# Mutating a helical minibinder against RsfS

The target was the ribosomal silencing factor RsfS from Clostridia: MESRELVEKIVSILEEKKAKDLNIIDIREISILADYFVICSGTSTTHIKTLADEVEEKMLEAGIELLHKEGYNSARWILLDYGEVVVHIFHEEDRQFYNLERLWADGVMKHRQ

The starting design was a 90-residue minibinder: DEEEEIKKLAKELLDLIAEFKKIIEEFNKLPKARENPPFKALAPIMVERVMKKVEKKAKETKDKIEVLKYAVEQFEKAVDELEALLKFIQ

Predicted structure:
Amino acid sequence: MESRELVEKIVSILEEKKAKDLNIIDIREISILADYFVICSGTSTTHIKTLADEVEEKMLEAGIELLHKEGYNSARWILLDYGEVVVHIFHEEDRQFYNLERLWADGVMKHRQ
Amino acid sequence: DEEEEIKKLAKELLDLIAEFKKIIEEFNKLPKARENPPFKALAPIMVERVMKKVEKKAKETKDKIEVLKYAVEQFEKAVDELEALLKFIQ
Repeated sequence: MESRELVEKIVSILEEKKAKDLNIIDIREISILADYFVICSGTSTTHIKTLADEVEEKMLEAGIELLHKEGYNSARWILLDYGEVVVHIFHEEDRQFYNLERLWADGVMKHRQ
Repeated sequence: DEEEEIKKLAKELLDLIAEFKKIIEEFNKLPKARENPPFKALAPIMVERVMKKVEKKAKETKDKIEVLKYAVEQFEKAVDELEALLKFIQ
């Protein structure tokens, strides 16, 4: 499945489960980690776990396996690695504190090449 | 000579791998990385991505020098990205 198709599927799942402030960052040209980050917030640790569970369940039903899952137990920042797409599900406070969007979008990862 | 170029590129790649491991050690000593599993996972994910990209390249061509040059390029990007991440979280 193409990385854009992965993004569309993941975004649909997250939107259905009311993820907040969903943001898609194209990092293909600036990062070795993935082609895209999909970043969103949940409103509680329960909501954050639900978002992660639904993405994993629906992706598995589509035959798409998760490569890494990190941060699930605390549910303050959950990372779901689907290879070319990495999903970040944050508690709102943690999202603002880490400010990952700035790191990959706004020039810290701009390499002089 | 082709064998000499392969040895040169292999040495460059090994040097980059050693550098990446050194940066990982520094990264993992920081409280943000130790206390936060998603941060700690980023470096292993970078390595897996580089390895998958190199494997794909190796399936597309039989030119060992082309594959090694690609591997050097990808690992250089990984080193640069991890260094930038290290600076960001300090």

The site spanned a loop carrying the target's Ser31, Ile32 and Leu33, a strand surface bearing His68, Glu70, Trp77, Leu79 and Asp81, and a largely helical stretch from Phe97 to Trp104. The binder met it mainly with helices 3 and 4. All structures and binding effects described here were computed, not measured. Each design was made from the running best, initially the starting design, and compared with it.

## 1. P38K

The binder's Pro38, early in helix 3, lay against the target's Glu70, Gly71, Trp77 and Leu79. Binding after P38K was predicted to be much weaker, and the mutation was dropped. No reliable bound arrangement emerged. Although lysine might pair with the nearby glutamate, its long, charged side chain probably suited the tryptophan and leucine surface poorly.

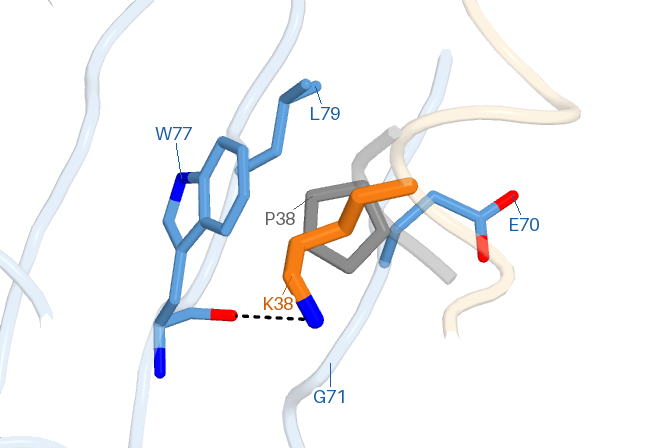
P38K beside the target's Glu70, Gly71, Trp77 and Leu79, with the old side chain gray, the new one orange and target residues blue. The close-ups each come from a single predicted structure, whose polar contacts are dashed; the text follows the consensus of the predictions, so the two can differ.

## 2. A41L

Ala41, in the binder's helix 3, touched the target's Glu70. The A41L mutant looked like a step backward in predicted binding and was set aside. Leucine reached the target's His68 and Leu79 as well, but the binder's Ile45 left His68, and its Val50 and Lys53 left the target's Ile32. The extra bulk may have nudged the helix out of its seat.

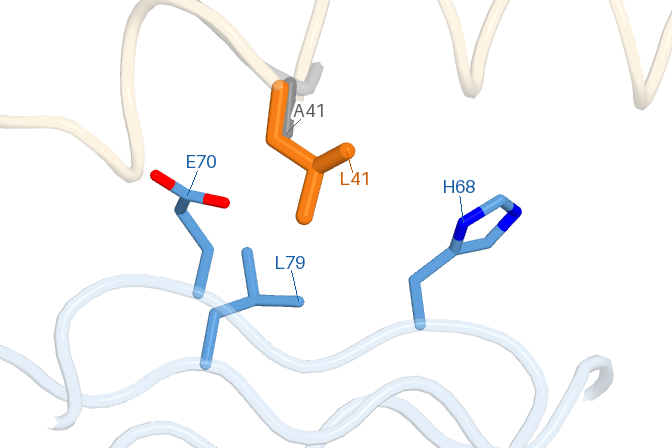
A41L with the target's His68, Glu70 and Leu79.

## 3. A41K+M46F+E48L

Along binder helix 3, Ala41 met the target's Glu70, Met46 covered its Ile32 and Leu33, and Glu48 hydrogen-bonded to its His68 while lying near the like-charged Asp81. Introduced into this binder, A41K+M46F+E48L was a large predicted setback and was discarded.

Lys41 reached the target's Trp77 and Leu79, and Phe46 kept methionine's partners, but Leu48 could not make the hydrogen bond. The binder's Asn36 also lost its bond to the target's Tyr98. No single mutation could be blamed.

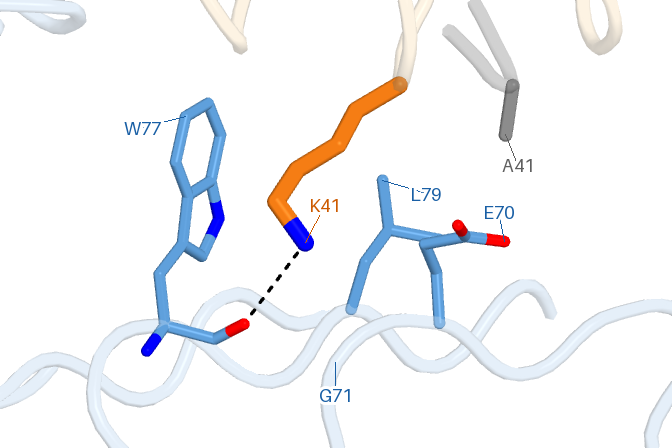
A41K with the target's Glu70, Gly71, Trp77 and Leu79.

## 4. A41R

This design placed arginine at the binder's Ala41, opposite the target's Glu70. Binding after A41R was computed to be much weaker, so alanine stayed. The complex could not be modelled with confidence. Since leucine had also fared poorly, as had the design containing lysine, limited room seemed to matter more than any opportunity for a salt bridge.

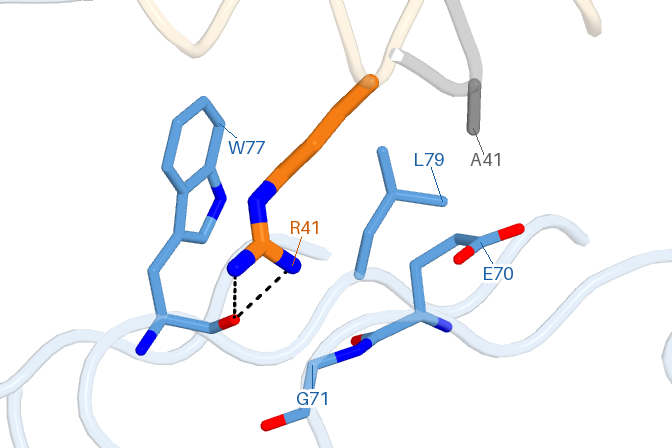
A41R with the target's Glu70, Gly71, Trp77 and Leu79.

## 5. F39W+I45V+R49M

In binder helix 3, Phe39 rested on the target's Trp77, Tyr98 and Leu100, and Ile45 on its Leu33, His68, Leu79 and Asp81. The binder's Arg49 hydrogen-bonded to the target backbone at Leu33 and Gly83 and formed a salt bridge with the target's Asp35.

The F39W+I45V+R49M mutant looked like a long step backward in the prediction and was rejected. It had no dependable docking position. A larger ring, a shorter hydrophobic side chain and the loss of arginine's polar bonds could each have contributed.

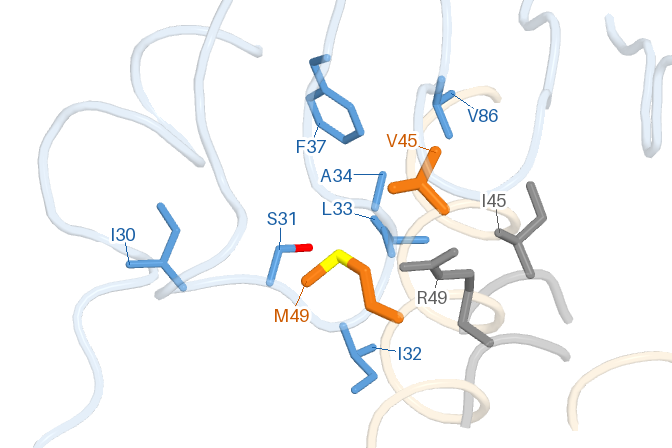
R49M and I45V, laid onto the earlier design's pose, near the target's Ile32, Leu33, Phe37 and Val86.

## 6. P38M

Methionine replaced the binder's Pro38 over the target's Glu70, Gly71, Trp77 and Leu79. Introduced alone, P38M was a setback for predicted binding and was not kept. Met38 extended to the target's Leu33, Phe37, His88 and Trp104, while the binder's Phe39 lost the target's Trp77 and its Asn36 lost the bond to Tyr98. As with lysine, length was the likely problem: the new contacts seemed to displace established ones.

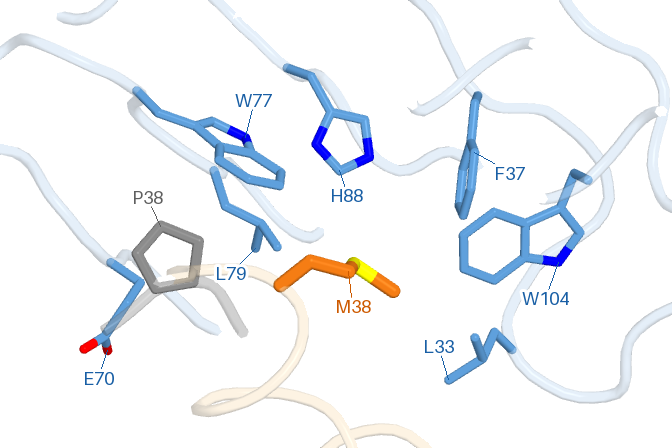
P38M among the target's Leu33, Phe37, Glu70, Trp77, Leu79, His88 and Trp104.

## 7. E81K

Glu81, in binder helix 4, hydrogen-bonded to the target's Ser31, Trp104 and Ile32 backbone, and touched its Met109. Binding after E81K was expected to be much weaker, and glutamate was retained. Lys81 merely rested against the target's Ile30. A carboxylate accepts hydrogen bonds from hydroxyl, indole and backbone NH groups, whereas lysine's ammonium group only donates, which probably explained the loss.

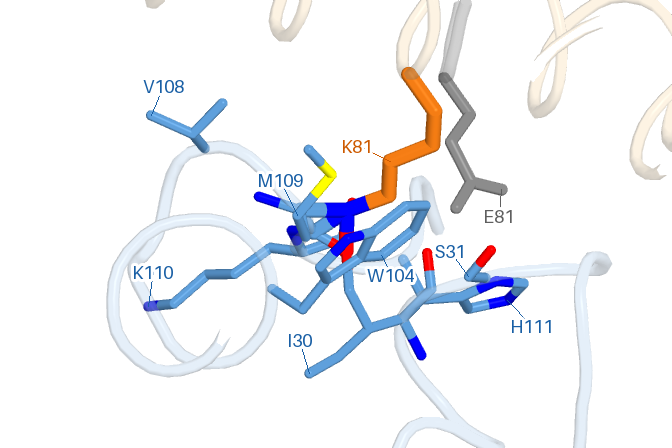
E81K near the target's Ile30, Ser31, Trp104 and Met109.

## 8. R34Q

Arg34, in binder helix 2, had no persistent contact with the target. The R34Q mutant looked like an improvement in predicted binding and became the running best. Gln34 made no lasting contact either, although the binder's Arg49 now touched the target's Ile32 and formed a salt bridge with its Asp81. That bridge had also appeared in poorer designs, so the contacts did not explain the gain.

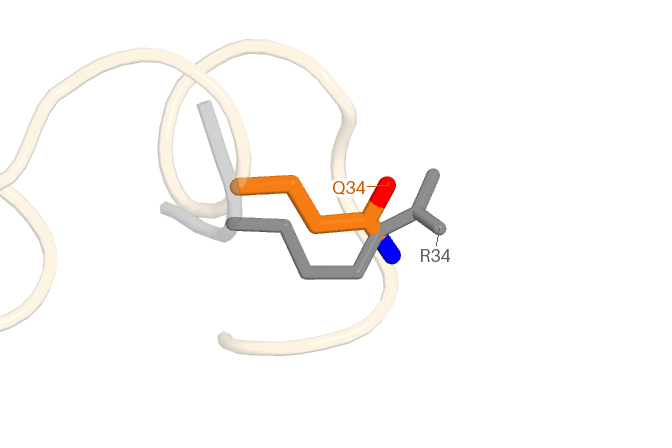
R34Q, with no target residue close enough to be drawn.

## 9. R49Y+D80Y+E81Q

In the running best, Arg49 bonded to the target's Asp81 and to its backbone at Leu33 and Gly83. In binder helix 4, Asp80 paired with the target's Arg112, and Glu81 bonded to its Ser31, Ile32 and Trp104. Introduced together, R49Y+D80Y+E81Q was a major setback for modelled binding and was discarded.

Tyr49 stayed on the target's Ile32 and Leu33 and bonded to its Asp35, Tyr80 found no stable partner, and Gln81 shifted its hydrogen bond to the target's Ile30 backbone. Removing these charges dismantled a polar network, the likely collective cause.

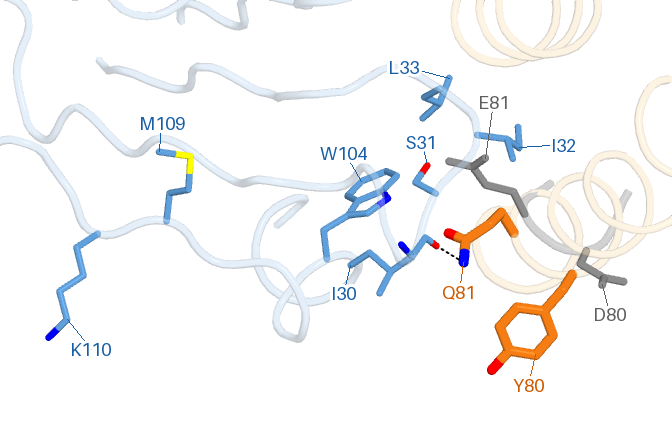
E81Q and D80Y near the target's Ile30, Ser31, Ile32, Trp104 and Met109.

## 10. P37S+M46A+A78I

The binder's Pro37, in helix 3, grazed the target's Glu70 and Gly71. Its Met46 covered the target's Ile32 and Leu33, and its Ala78, in helix 4, brushed Ile32. Binding after P37S+M46A+A78I was predicted to be much weaker, and none was kept.

Ile78 settled against the target's Ile32, but Ala46 scarcely reached Leu33, and Ser37 only skimmed Trp77 and Tyr98. The binder's Asn36 also left the target's Tyr98. Lost hydrophobic cover was one plausible, though unisolated, cause.

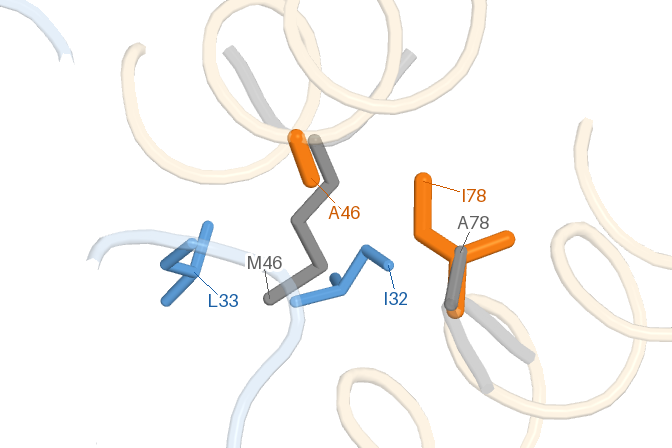
M46A and A78I beside the target's Ile32 and Leu33.

## 11. A41L+L42Q+R49V

In binder helix 3, Ala41 met the target's Glu70, Leu42 lightly touched its Leu33, Leu79 and Trp104, and Arg49 bonded to its Asp81 and backbone. The A41L+L42Q+R49V mutant looked far poorer in the prediction and was dropped. No convincing complex was obtained. A41L had been unfavorable alone, and the other mutations may have compounded it by placing an amide near hydrophobic groups and removing arginine's bonds.

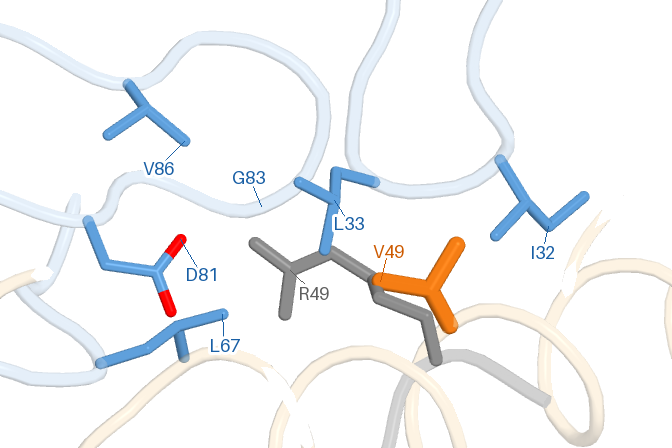
R49V with the target's Ile32, Leu33, Asp81, Gly83 and Val86.

## 12. Q74D+K77E+D80K

Along binder helix 4, Gln74 brushed the target's Ile32, Lys77 brushed its His111, and Asp80 formed a salt bridge with its Arg112. Introduced into the running best, Q74D+K77E+D80K was a severe predicted setback and was rejected. The binder's placement became uncertain. Lys80 could have repelled the target's Arg112, but all three mutations altered charge, and their effects were not separated.

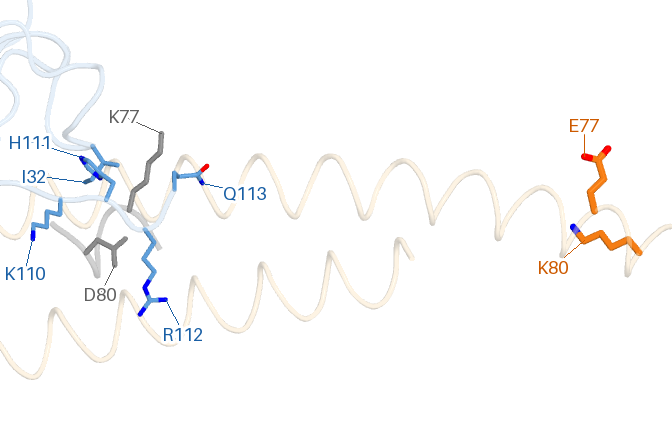
D80K and K77E, laid onto the earlier design's pose, near the target's Ile32, His111 and Arg112.

## 13. M46E

The binder's Met46 lay over the target's Ile32 and Leu33. Binding after M46E was computed to be much weaker, so methionine stayed. Glu46 kept only the Leu33 contact, and the binder shifted, breaking the bond between its Glu81 and the target's Trp104. Desolvating a carboxylate against aliphatic side chains is costly, which suggested that this position needed hydrophobic character.

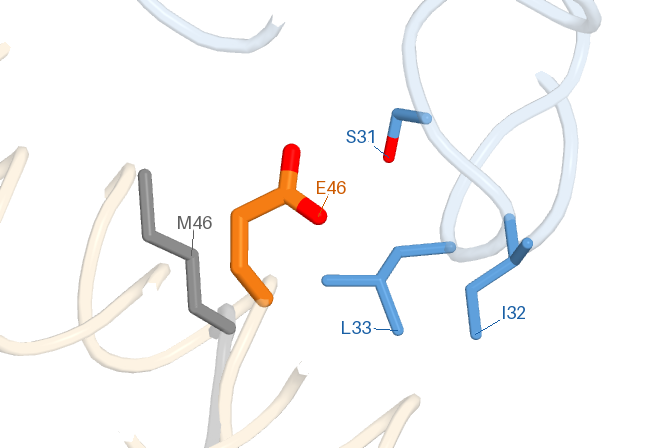
M46E beside the target's Ser31, Ile32 and Leu33.

## 14. L85F

Leu85, in binder helix 4, rested against the target's Leu103. The L85F mutant looked like a step backward in modelled binding and was not adopted. Phenylalanine kept that contact and added the target's Trp104, so the contacts offered no explanation. The rigid ring may simply have fitted less comfortably.

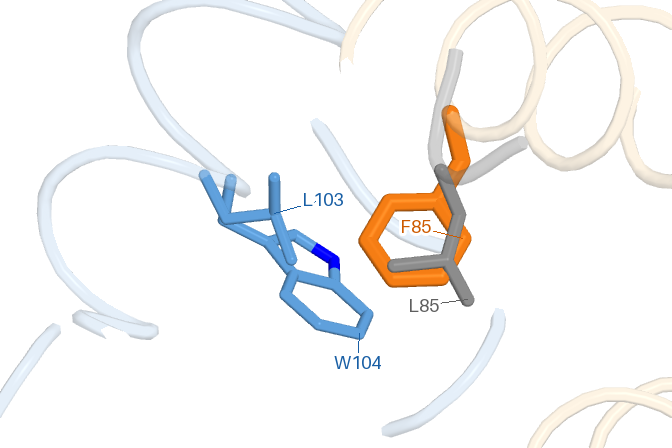
L85F with the target's Leu103 and Trp104.

## 15. P38T+L68E+L86R

The binder's Pro38 sat on the target's Glu70, Gly71, Trp77 and Leu79, while its Leu68 and Leu86, in helix 4, had no lasting target contacts. Introduced into this binder, P38T+L68E+L86R was an improvement for predicted binding and became the running best, with R34Q retained.

Thr38 stayed on the target's Trp77 and Leu79 and added a hydrogen bond to the Trp77 backbone, while the binder's Phe88 gained the target's Leu100. Glu68 and Arg86 remained off the interface. Unlike lysine or methionine, threonine is compact, which may have let it bond without crowding, but its contribution was not isolated.

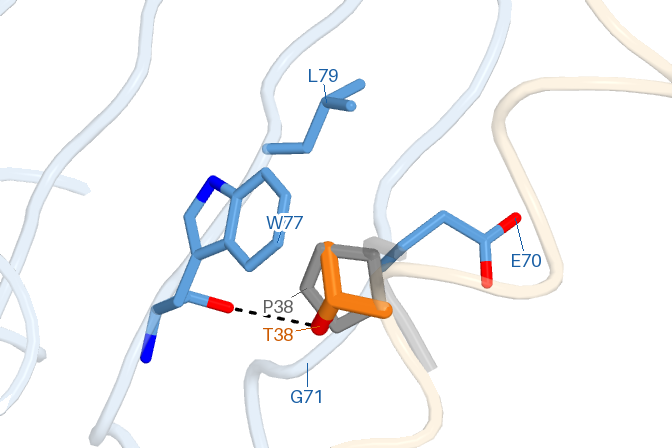
P38T with the target's Glu70, Gly71, Trp77 and Leu79.

## 16. K21E+K22M+P37S

The binder's Lys21 and Lys22, in helix 1, and Pro37, in helix 3, had no regular target partners in the running best. Binding after K21E+K22M+P37S was expected to be weaker, and the design was set aside. The new residues also stayed clear of the target. The binder's Lys32 gained hydrogen bonds to the target's Phe97 and Tyr98, but its Phe39 and Phe88 both left the target's Leu100, suggesting an indirect change in fit.

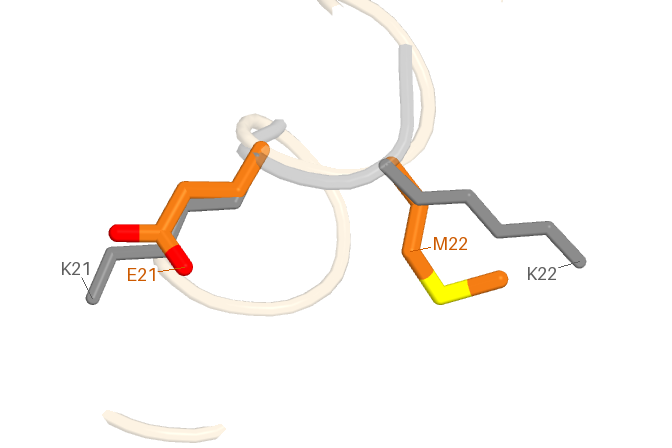
K21E and K22M, with no target residue near enough to be drawn.

## 17. P37S

Here the binder's Pro37, which lacked a consistent target contact, was mutated alone. The P37S mutant looked like a step backward in predicted binding, so proline stayed. Ser37 found no partner. The binder's Lys32 gained the same bonds as before, while its Phe39 again left the target's Leu100 and its Asn36 left Trp77. Proline's rigidity probably helped shape the start of helix 3, and losing it could have accounted for the preceding result.

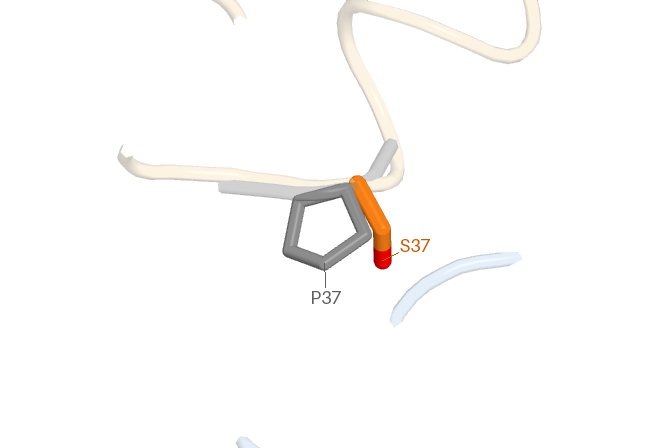
P37S, with no target residue near enough to be drawn.

## 18. K21E+L30M+M46A

The binder's Lys21 and loop residue Leu30 had no sustained target contacts, whereas its Met46 covered the target's Ile32 and Leu33. Introduced together, K21E+L30M+M46A was a large setback for predicted binding and was discarded. Glu21 and Met30 stayed off the interface, Ala46 only grazed methionine's partners, and the binder's Phe39 and Phe88 lost the target's Leu100. Shortening residue 46 was the most direct suspect, although it was never tested alone.

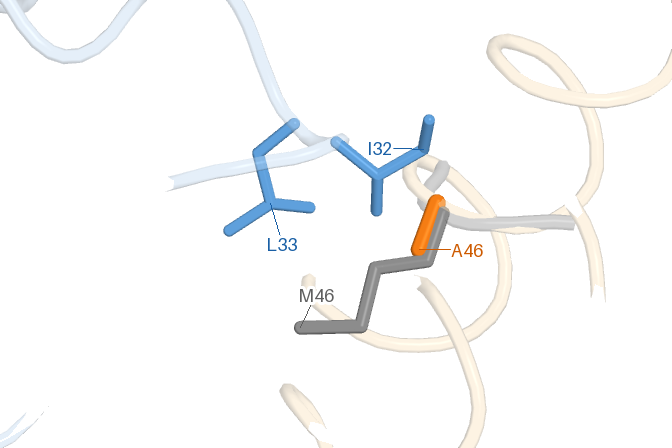
M46A beside the target's Ile32 and Leu33.

## The final design

The overall best was design 15, carrying R34Q+P38T+L68E+L86R. Its interface was modelled with confidence, and its predicted binding was far better than that of the starting design.

Its sequence was: DEEEEIKKLAKELLDLIAEFKKIIEEFNKLPKAQENPTFKALAPIMVERVMKKVEKKAKETKDKIEVEKYAVEQFEKAVDELEALRKFIQ

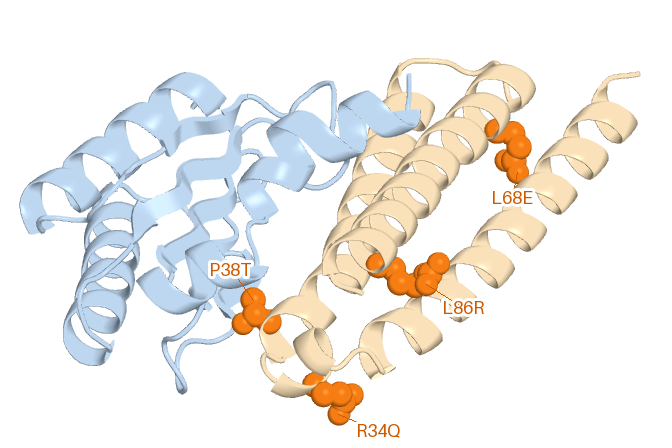
The whole final complex, with the target pale blue, the binder pale orange and the side chains that differ from the start as orange spheres.

## What the target wants from a binder

The predictions favored hydrophobic cover for the target's Ile32 and Leu33, supplied by the binder's Ile45, Met46 and Val50. They also favored designs that kept the binder's Phe39 on the target's Trp77, Tyr98 and Leu100, with its Leu85 and Phe88 against the target's Leu103. Near the target's Glu70 and Trp77, compact side chains fared best: alanine at binder position 41, threonine at 38 and a rigid proline at 37.

Polar groups framed this packing. The favored designs kept the binder's Glu81 as an acceptor for the target's Ser31, Ile32 backbone and Trp104, and its Arg49 as a donor to the target's backbone and Asp81, although Arg49 was only mutated in combinations.

The predictions argued against long side chains at binder positions 38 and 41, a carboxylate or probably alanine at 46, lysine at 81 and phenylalanine at 85. Additional contacts did not guarantee better predicted binding, particularly when they displaced existing ones.